Editing an antibody Fv against an ArsR-type helix-turn-helix protein

The binder covered a mostly helical surface of its target, an HTH arsR-type domain-containing protein, along with adjoining strands and loops. This surface was rich in charged and polar side chains, with a few hydrophobic ones among them.

Target sequence: MKTPTMPMASELNLTTVCNALGDPVRMKIAHCLASSGEKNCSAFEVDHISKSTLSHHIKILREAGLIRPRIEGKQHFYSLRKEDLNSRFPGLVELILNTTEEYVH

Starting Fv: VH: EVQLQQSGAELVRAGSSVKMSCKASGYTFTRFYMNWVKQRPGQGLEWIGYINPGSGKTKYNEKFKGKTTLTVDKSSSTAYMQLRSLTSEDSAVYFCARARGPYSLQILYYWGQGTTLTVSS VL: DIQMTQTTSSLSASLGDRVTISCRASQDIDSDLNWYQQKPDGTVSLLIYYSYLLASGVPSRFSGSGSGTDYSLTISNLEQEDIATYFCQQIHGEPATFGGGTKLEIK

Co-folded model of the target and the binder:
């Protein structure tokens, strides 16, 4: 079973993480994962984007180290790396959980 | 202020169906997931499912699939839960509960007062 | 399904006491745990989300802690209005599940 690449916890970079969250779609995905456990890629309710555009956003989040992939057959599951993020950037997961729609366009 | 007003107590016969309501006010109804929770006497709480009122998309606890249908009426800001083929095991208090934020699904921040359902044999 | 266990079903304490209510998950839930209070009249409210974050309007005498499989809710300086049943809820896996509840009474 092949798992897509993600950074080690010690490699997490705050500016890369902030850049990854600097998009309305990616913030919505991060918020959904922060307020739940693992989600299948098809479960994201992103109203106006194609599957290829969603895959692009997922790749950015994964390479920044925000999400952990798990592939099972053809299904792609993702979870927020909450423990790593809390350890490296105290308060970041809390900020994501407290983000409202009026701050993210 | 956010309020969830649930319909009144129901006494129904086994084998029938019931539909209960949860009228929302004080917020934009379509922006927040609505959850439903069952509490039997002397039992804990069980999550039934949620509905996105904007899209009508639902997710059910597998235990309640086939038993339960969740719907909304956007024009009246009202969520509905229908239970079918009622048995004594369906006697419980049923709560609607709104998610905390637009992207939070199951952090249940606002709760209705509950609807008591009694199923007579 | 992830099982949530609250081994203490009822608890008596005196006003002013510090009370701790425990909740154990059948697997690591990565702090995806909420606490709810149900008053004797049946009213339910959120106290804590993400294991330690206080919901709006919740008094600071409530706190949450834990990680992995073991979580707790602490009430410092117990007050009369804290008579209630307390439920933990995991939202890590589907279906979301609740503990059996801990009923708190004041002597």
């Amino acid at each position: 079973m092949k798992t897509p690449t993600m950074p080690m916890a010690s490699e997490l970079n705050l500016t890369t993480v902030c850049n990854a969250l600097g998009d309305p779609v990616r913030m919505k995905i991060a918020h959904c994962l922060a307020s739940s456990g693992e989600k299948n890629c098809s479960a994201f309710e992103v109203d106006h984007i194609s599957k290829s555009t969603l895959s692009h956003h997922i790749k950015i989040l994964r390479e920044a180290g925000l999400i952990r992939p798990r592939i099972e057959g053809k299904q792609h599951f993702y979870s927020l790396r909450k423990e790593d993020l809390n350890s490296r950037f105290p308060g970041l997961v809390e900020l994501i959980l407290n983000t409202t729609e009026e701050y993210v366009h | 202020e956010v309020q969830l007003q649930q319909s009144g107590a129901e006494l129904v016969r086994a084998g029938s169906s019931v539909k209960m309501s949860c009228k929302a006010s004080g917020y934009t109804f379509t922006r927040f997931y609505m959850n439903w929770v069952k509490q039997r006497p002397g039992q804990g709480l069980e999550w039934i499912g949620y509905i996105n009122p904007g899209s009508g998309k639902t997710k059910y606890n597998e235990k309640f699939k086939g038993k339960t249908t969740l719907t909304v009426d956007k024009s009246s800001s009202t969520a509905y839960m229908q239970l079918r083929s009622l048995t004594s095991e369906d006697s419980a208090v049923y709560f609607c509960a709104r998610a905390r934020g637009p992207y939070s699904l199951q952090i249940l921040y606002y709760w209705g007062q509950g609807t008591t359902l009694t199923v007579s044999s | 399904d992830i099982q949530m266990t609250q081994t203490t079903s009822s608890l008596s304490a005196s006003l002013g006491d510090r009370v701790t209510i425990s909740c154990r998950a059948s697997q690591d839930i990565d702090s995806d745990l909420n606490w709810y209070q149900q008053k004797p009249d049946g009213t339910v409210s959120l106290l804590i989300y993400y294991s330690y974050l206080l919901a709006s309007g919740v008094p600071s005498r409530f706190s949450g802690s834990g990680s992995g499989t073991d979580y707790s809710l602490t009430i410092s300086n117990l007050e009369q209005e804290d008579i209630a049943t307390y439920f933990c809820q995991q939202i890590h896996g589907e279906p979301a599940t609740f503990g059996g509840g801990t009923k708190l009474e004041i002597k």

All structures and outcomes here came from computation, and none was measured in an assay. Numbering runs sequentially along each chain, and binder residues are marked VH or VL.

Design 1. With VH isoleucine 107 to arginine, predicted affinity decreased relative to the running best, the starting Fv. The isoleucine, in CDR-H3, had rested against target Ser35. The variant could not be placed reliably, so a poor fit for the long, charged side chain was only an inference.

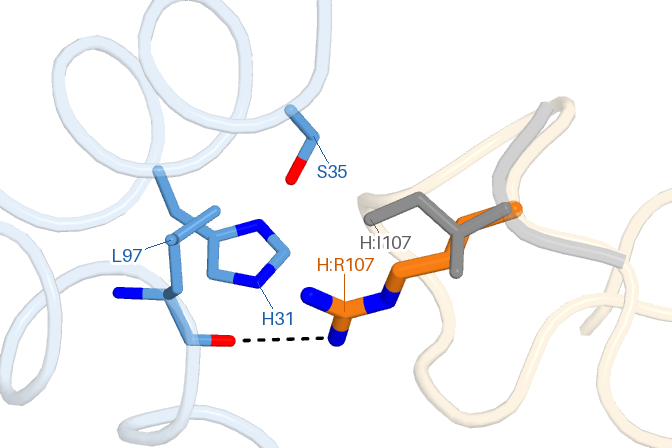
VH isoleucine 107 to arginine, with the old side chain gray, the new one orange, and target His31, Ser35 and Leu97 blue. The close-ups each come from a single predicted structure, whose polar contacts are dashed; some don't hold up in repeat predictions, and the text doesn't count them.

Design 2. Computed affinity after VL glutamate 94 to proline stood far below that of the running best. The glutamate had formed a salt bridge with target Lys39, and the variant gave no dependable binding geometry. Proline removed the charge and may also have distorted the CDR-L3 backbone.

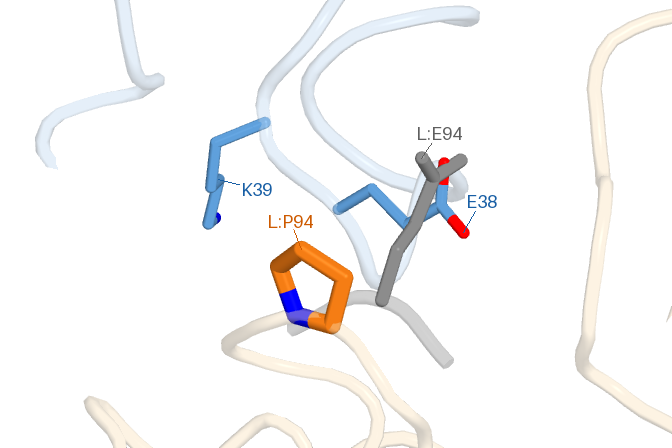
VL glutamate 94 to proline, with target Glu38 and Lys39.

Design 3. Modelled binding after VH arginine 100 to asparagine was worse than that of the running best. The arginine had hydrogen-bonded to target Asn98 and the backbone of target Leu97. The new complex was too uncertain to interpret, although a shorter side chain would plausibly struggle to reach those partners.

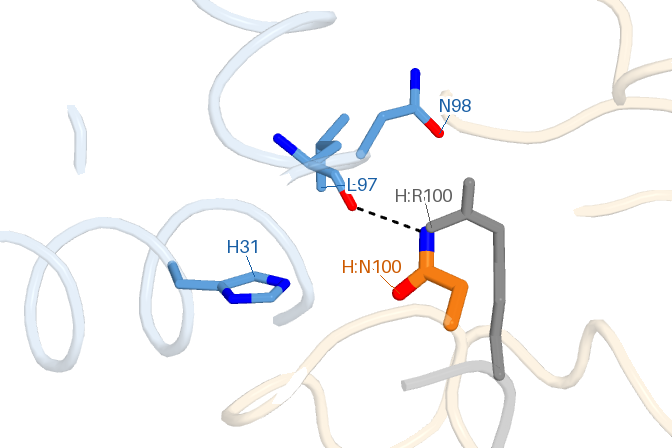
VH arginine 100 to asparagine, with target His31, Leu97 and Asn98.

Design 4. VL glycine 93 to arginine was predicted to enhance affinity. The glycine had made no lasting contact, whereas the arginine formed a salt bridge with target Glu38 and lay against target Arg70, apparently gaining more than the like charges cost. Elsewhere, VL Asp30 gained a hydrogen bond to the backbone of target Lys82, while VL Tyr50 and VL Ile91 lost theirs to target Asn86 and Gly37, respectively. The edit was carried forward.

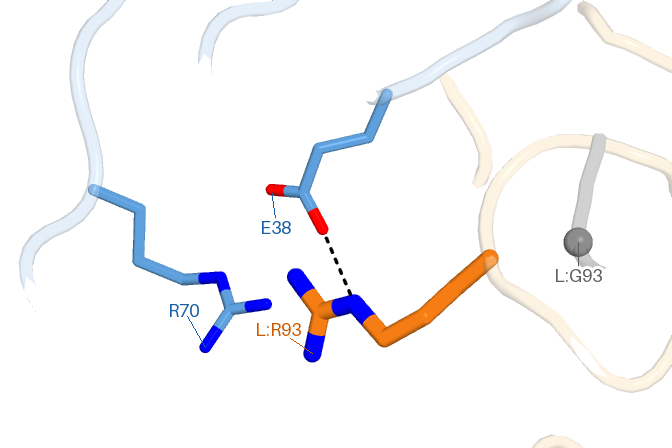
VL glycine 93 to arginine, with target Glu38 and Arg70.

Design 5. With VH glycine 101 to aspartate, predicted affinity fell sharply relative to the running best. The glycine had no consistent target partner and the variant's placement was unreliable, so contacts did not explain the loss. CDR-H3 may have needed glycine's small size or backbone freedom.

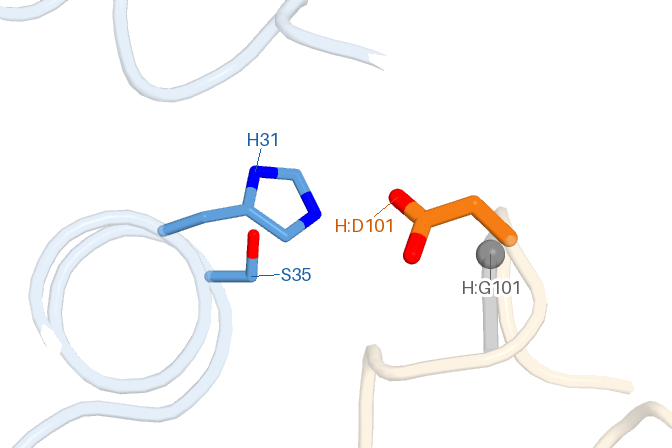
VH glycine 101 to aspartate, laid onto the earlier design's pose, with target His31 and Ser35.

Design 6. Expected affinity after VL serine 31 to threonine stood below that of the running best. The serine had hydrogen-bonded to target Glu83 through both side chain and backbone, but threonine only grazed target Lys82 and Glu83. Neighbouring VL Asp30 also lost its hydrogen bonds to their backbones, suggesting that the added methyl group disturbed the seating of CDR-L1.

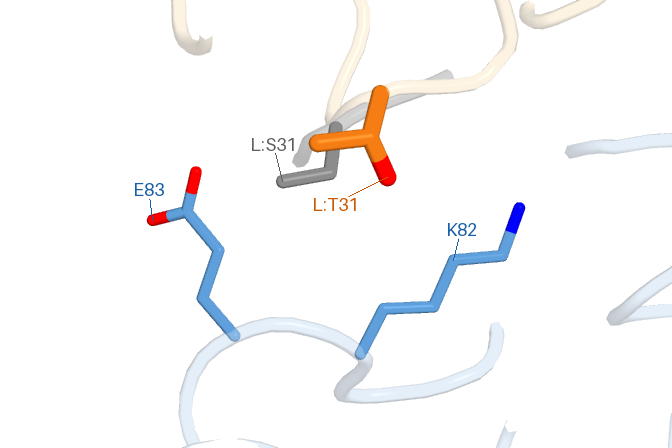
VL serine 31 to threonine, with target Lys82 and Glu83.

Design 7. Predicted binding after VL glutamate 94 to isoleucine was weaker than that of the running best. The salt bridge to target Lys39 disappeared, and isoleucine found no stable contact in its place. Together with the proline result, this pointed to a role for the negative charge itself.

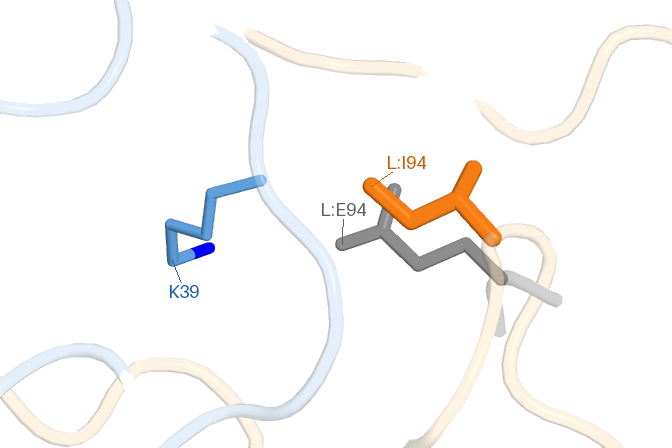
VL glutamate 94 to isoleucine, with target Lys39.

Design 8. VH arginine 100 to valine was computed to be an affinity-reducing edit. Arginine's hydrogen bond to target Asn98 was lost, and valine did not engage the target consistently. Since polar asparagine had also fared worse, the position seemed to need reach as well as hydrogen-bond donors.

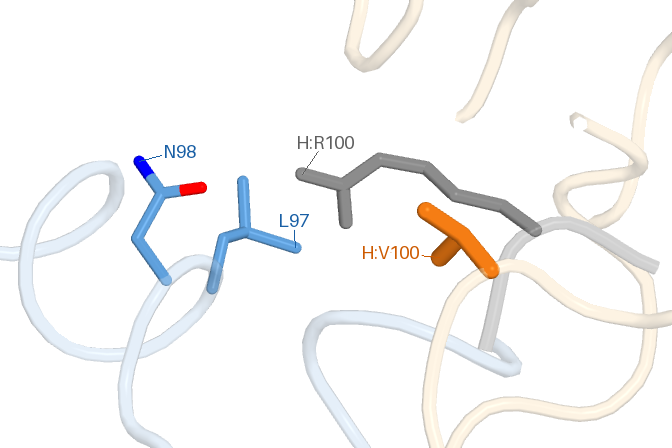
VH arginine 100 to valine, with target Leu97 and Asn98.

Design 9. With VL leucine 53 to phenylalanine, modelled affinity decreased relative to the running best. Leucine had leaned on target Glu94, and the ring kept that contact while also reaching target Leu97. The contacts did not account for the decline, but showed that touching more of the target need not help.

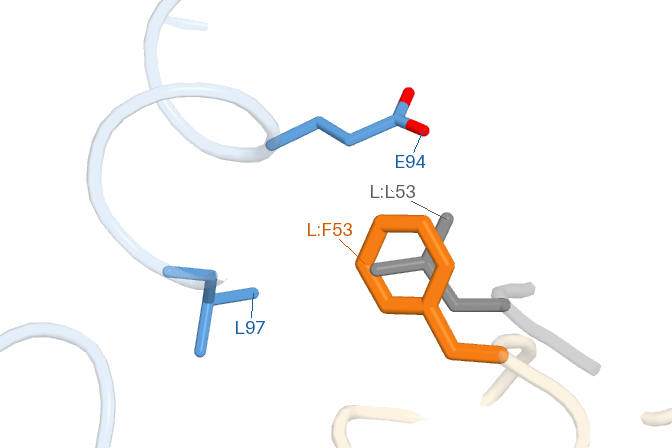
VL leucine 53 to phenylalanine, with target Glu94 and Leu97.

Design 10. Predicted affinity after VL arginine 93 to tyrosine stood below that of the running best. Tyrosine merely brushed target Glu38, giving up the salt bridge and the packing against target Arg70, and VL Asp30 no longer rested on target Lys82. Relief from the like-charge pairing with target Arg70 apparently did not compensate.

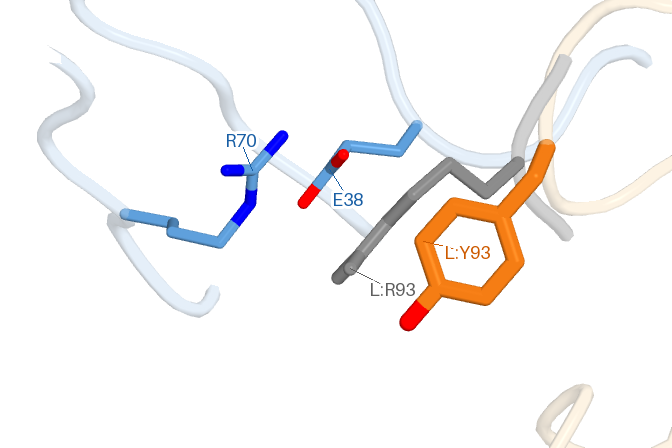
VL arginine 93 to tyrosine, with target Glu38 and Arg70.

Design 11. Computed binding after VL arginine 93 to phenylalanine was worse than that of the running best. Again a faint touch replaced the salt bridge to target Glu38, and VL Asp30 lost its packing against target Lys82. With or without a hydroxyl, an aromatic ring seemed a poor substitute for the positive charge.

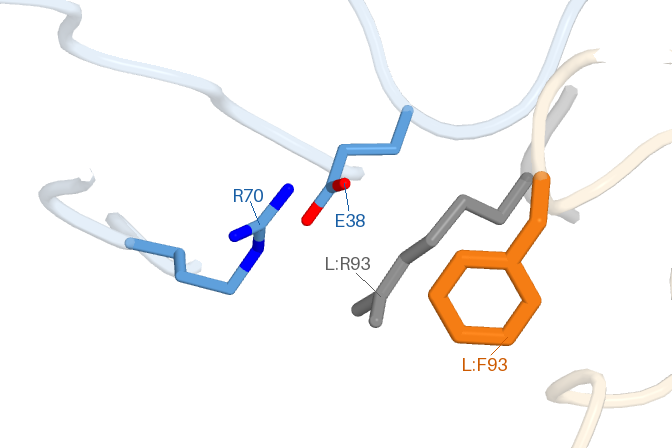
VL arginine 93 to phenylalanine, with target Glu38 and Arg70.

Design 12. VL aspartate 30 to asparagine was predicted to be an affinity-enhancing edit. Aspartate had formed a salt bridge with target Arg68 and hydrogen bonds to the backbone of target Lys82 and Glu83, but sat near the latter's negative charge. Asparagine stayed against target Lys82 and hydrogen-bonded to the backbone of target Leu80. Removing the repulsion plausibly outweighed the losses, which included the hydrogen bonds from VL Ser31 to target Glu83. The edit was kept.

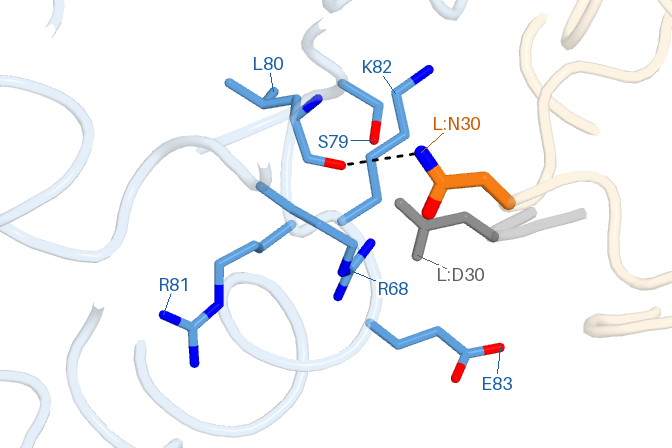
VL aspartate 30 to asparagine, with target Arg68, Leu80, Lys82 and Glu83.

Design 13. With VL isoleucine 91 to threonine, expected affinity dropped relative to the running best. Isoleucine had packed against target Ser36, whereas the smaller, more polar threonine only skimmed target Ser36 and Gly37. VH Leu105 also lost contact with target Lys39. A new hydrogen bond from VH Ser104 to target Ser35 seemed insufficient to offset the looser packing.

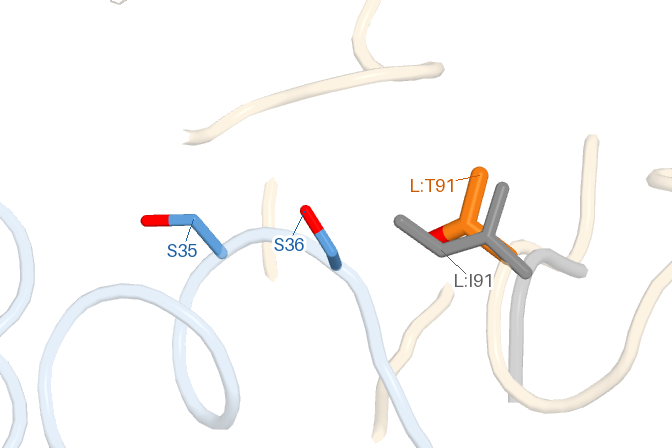
VL isoleucine 91 to threonine, with target Ser35 and Ser36.

Design 14. Modelled affinity after VL tyrosine 50 to isoleucine stood above that of the running best. Tyrosine had touched target Lys82, Val93 and Leu97 and hydrogen-bonded to target Asn86. Isoleucine kept only the lysine contact, and VL Tyr49 lost its hydrogen bond to target Asn98. However, VL Tyr52 now bonded to target Asn86, and VL Ser31 regained its bonds to target Glu83, so the smaller side chain may have let nearby loops settle better. This design became the running best.

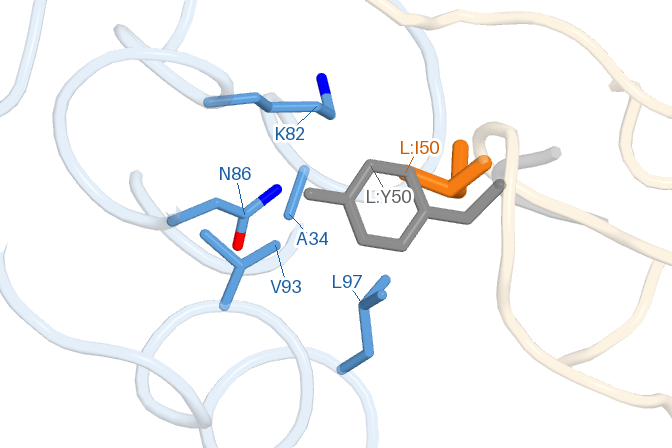
VL tyrosine 50 to isoleucine, with target Lys82, Asn86, Val93 and Leu97.

Design 15. Predicted binding after VL arginine 93 to glycine was poorer than that of the running best. Restoring the starting residue removed the salt bridge to target Glu38 and the packing against target Glu38 and Arg70. The arginine therefore still appeared useful alongside the edits adopted since.

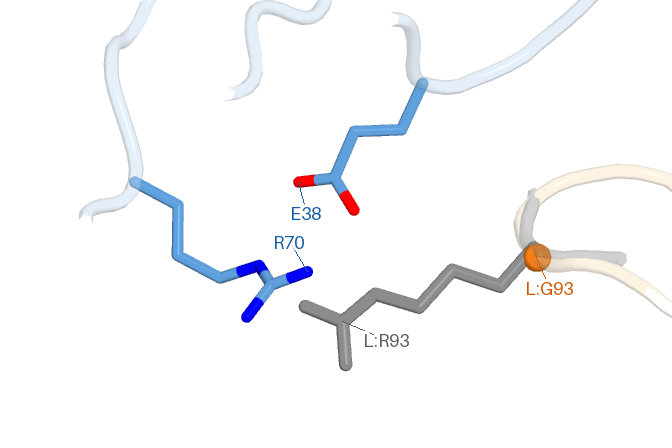
VL arginine 93 to glycine, with target Glu38 and Arg70.

Design 16. VL serine 31 to aspartate was computed to be roughly affinity-neutral. Aspartate gave up serine's hydrogen bonds to target Glu83 and only lightly touched target Lys82 and Asn86, while VL Ser67 and VL Gly68 also lost contact with target Glu83. A salt bridge from VH Arg31 to target Glu101 and packing of VL Asn30 against target Lys82 may have compensated. The edit was not kept.

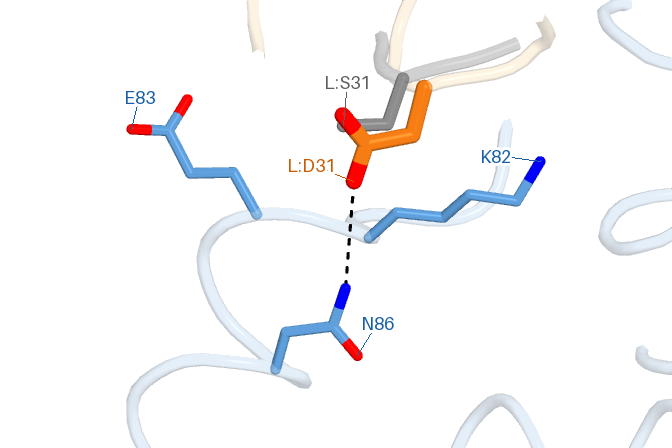
VL serine 31 to aspartate, with target Lys82, Glu83 and Asn86.

The best overall was design 14, which combined VL glycine 93 to arginine, VL aspartate 30 to asparagine and VL tyrosine 50 to isoleucine. Its interface was modelled with confidence, and its predicted binding was far better than that of the starting Fv.

Final Fv: VH: EVQLQQSGAELVRAGSSVKMSCKASGYTFTRFYMNWVKQRPGQGLEWIGYINPGSGKTKYNEKFKGKTTLTVDKSSSTAYMQLRSLTSEDSAVYFCARARGPYSLQILYYWGQGTTLTVSS VL: DIQMTQTTSSLSASLGDRVTISCRASQDINSDLNWYQQKPDGTVSLLIYISYLLASGVPSRFSGSGSGTDYSLTISNLEQEDIATYFCQQIHREPATFGGGTKLEIK

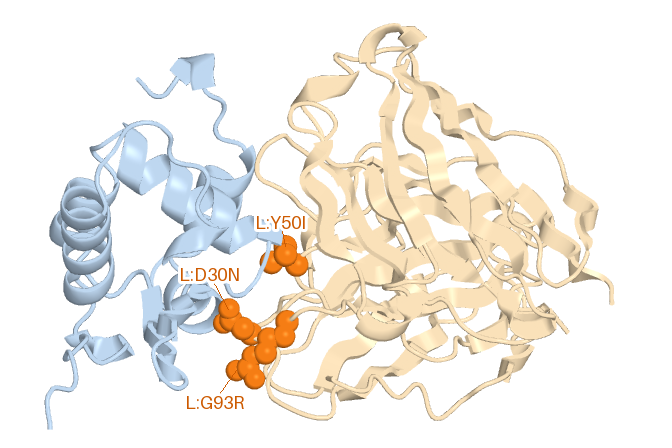
The whole final complex, with the target pale blue, the binder pale orange, and side chains that differ from the start as orange spheres.

For this target, the predictions favored complementary charges in CDR-L3: arginine at VL 93 for target Glu38, and glutamate at VL 94, although its bridge to target Lys39 was not among the final contacts. Around target Lys82 and Glu83, they preferred a neutral amide at VL 30 and isoleucine over tyrosine at VL 50. VL 31 accepted serine or aspartate about equally, and VL Asp32, never edited, paired with target Lys82.

They also favored a long hydrogen-bond donor, VH Arg100, for target Leu97 and Asn98, and hydrophobic packing from VH Ile107 and VL Ile91 near target Ser35 and Ser36. VH Tyr103 lay against target Lys28 and His31, though its contribution went untested. The predictions argued against aromatic rings at VL 93, phenylalanine at VL 53, threonine at VL 31 or VL 91 and short side chains at VH 100, and most strongly against proline at VL 94 and aspartate in place of VH Gly101.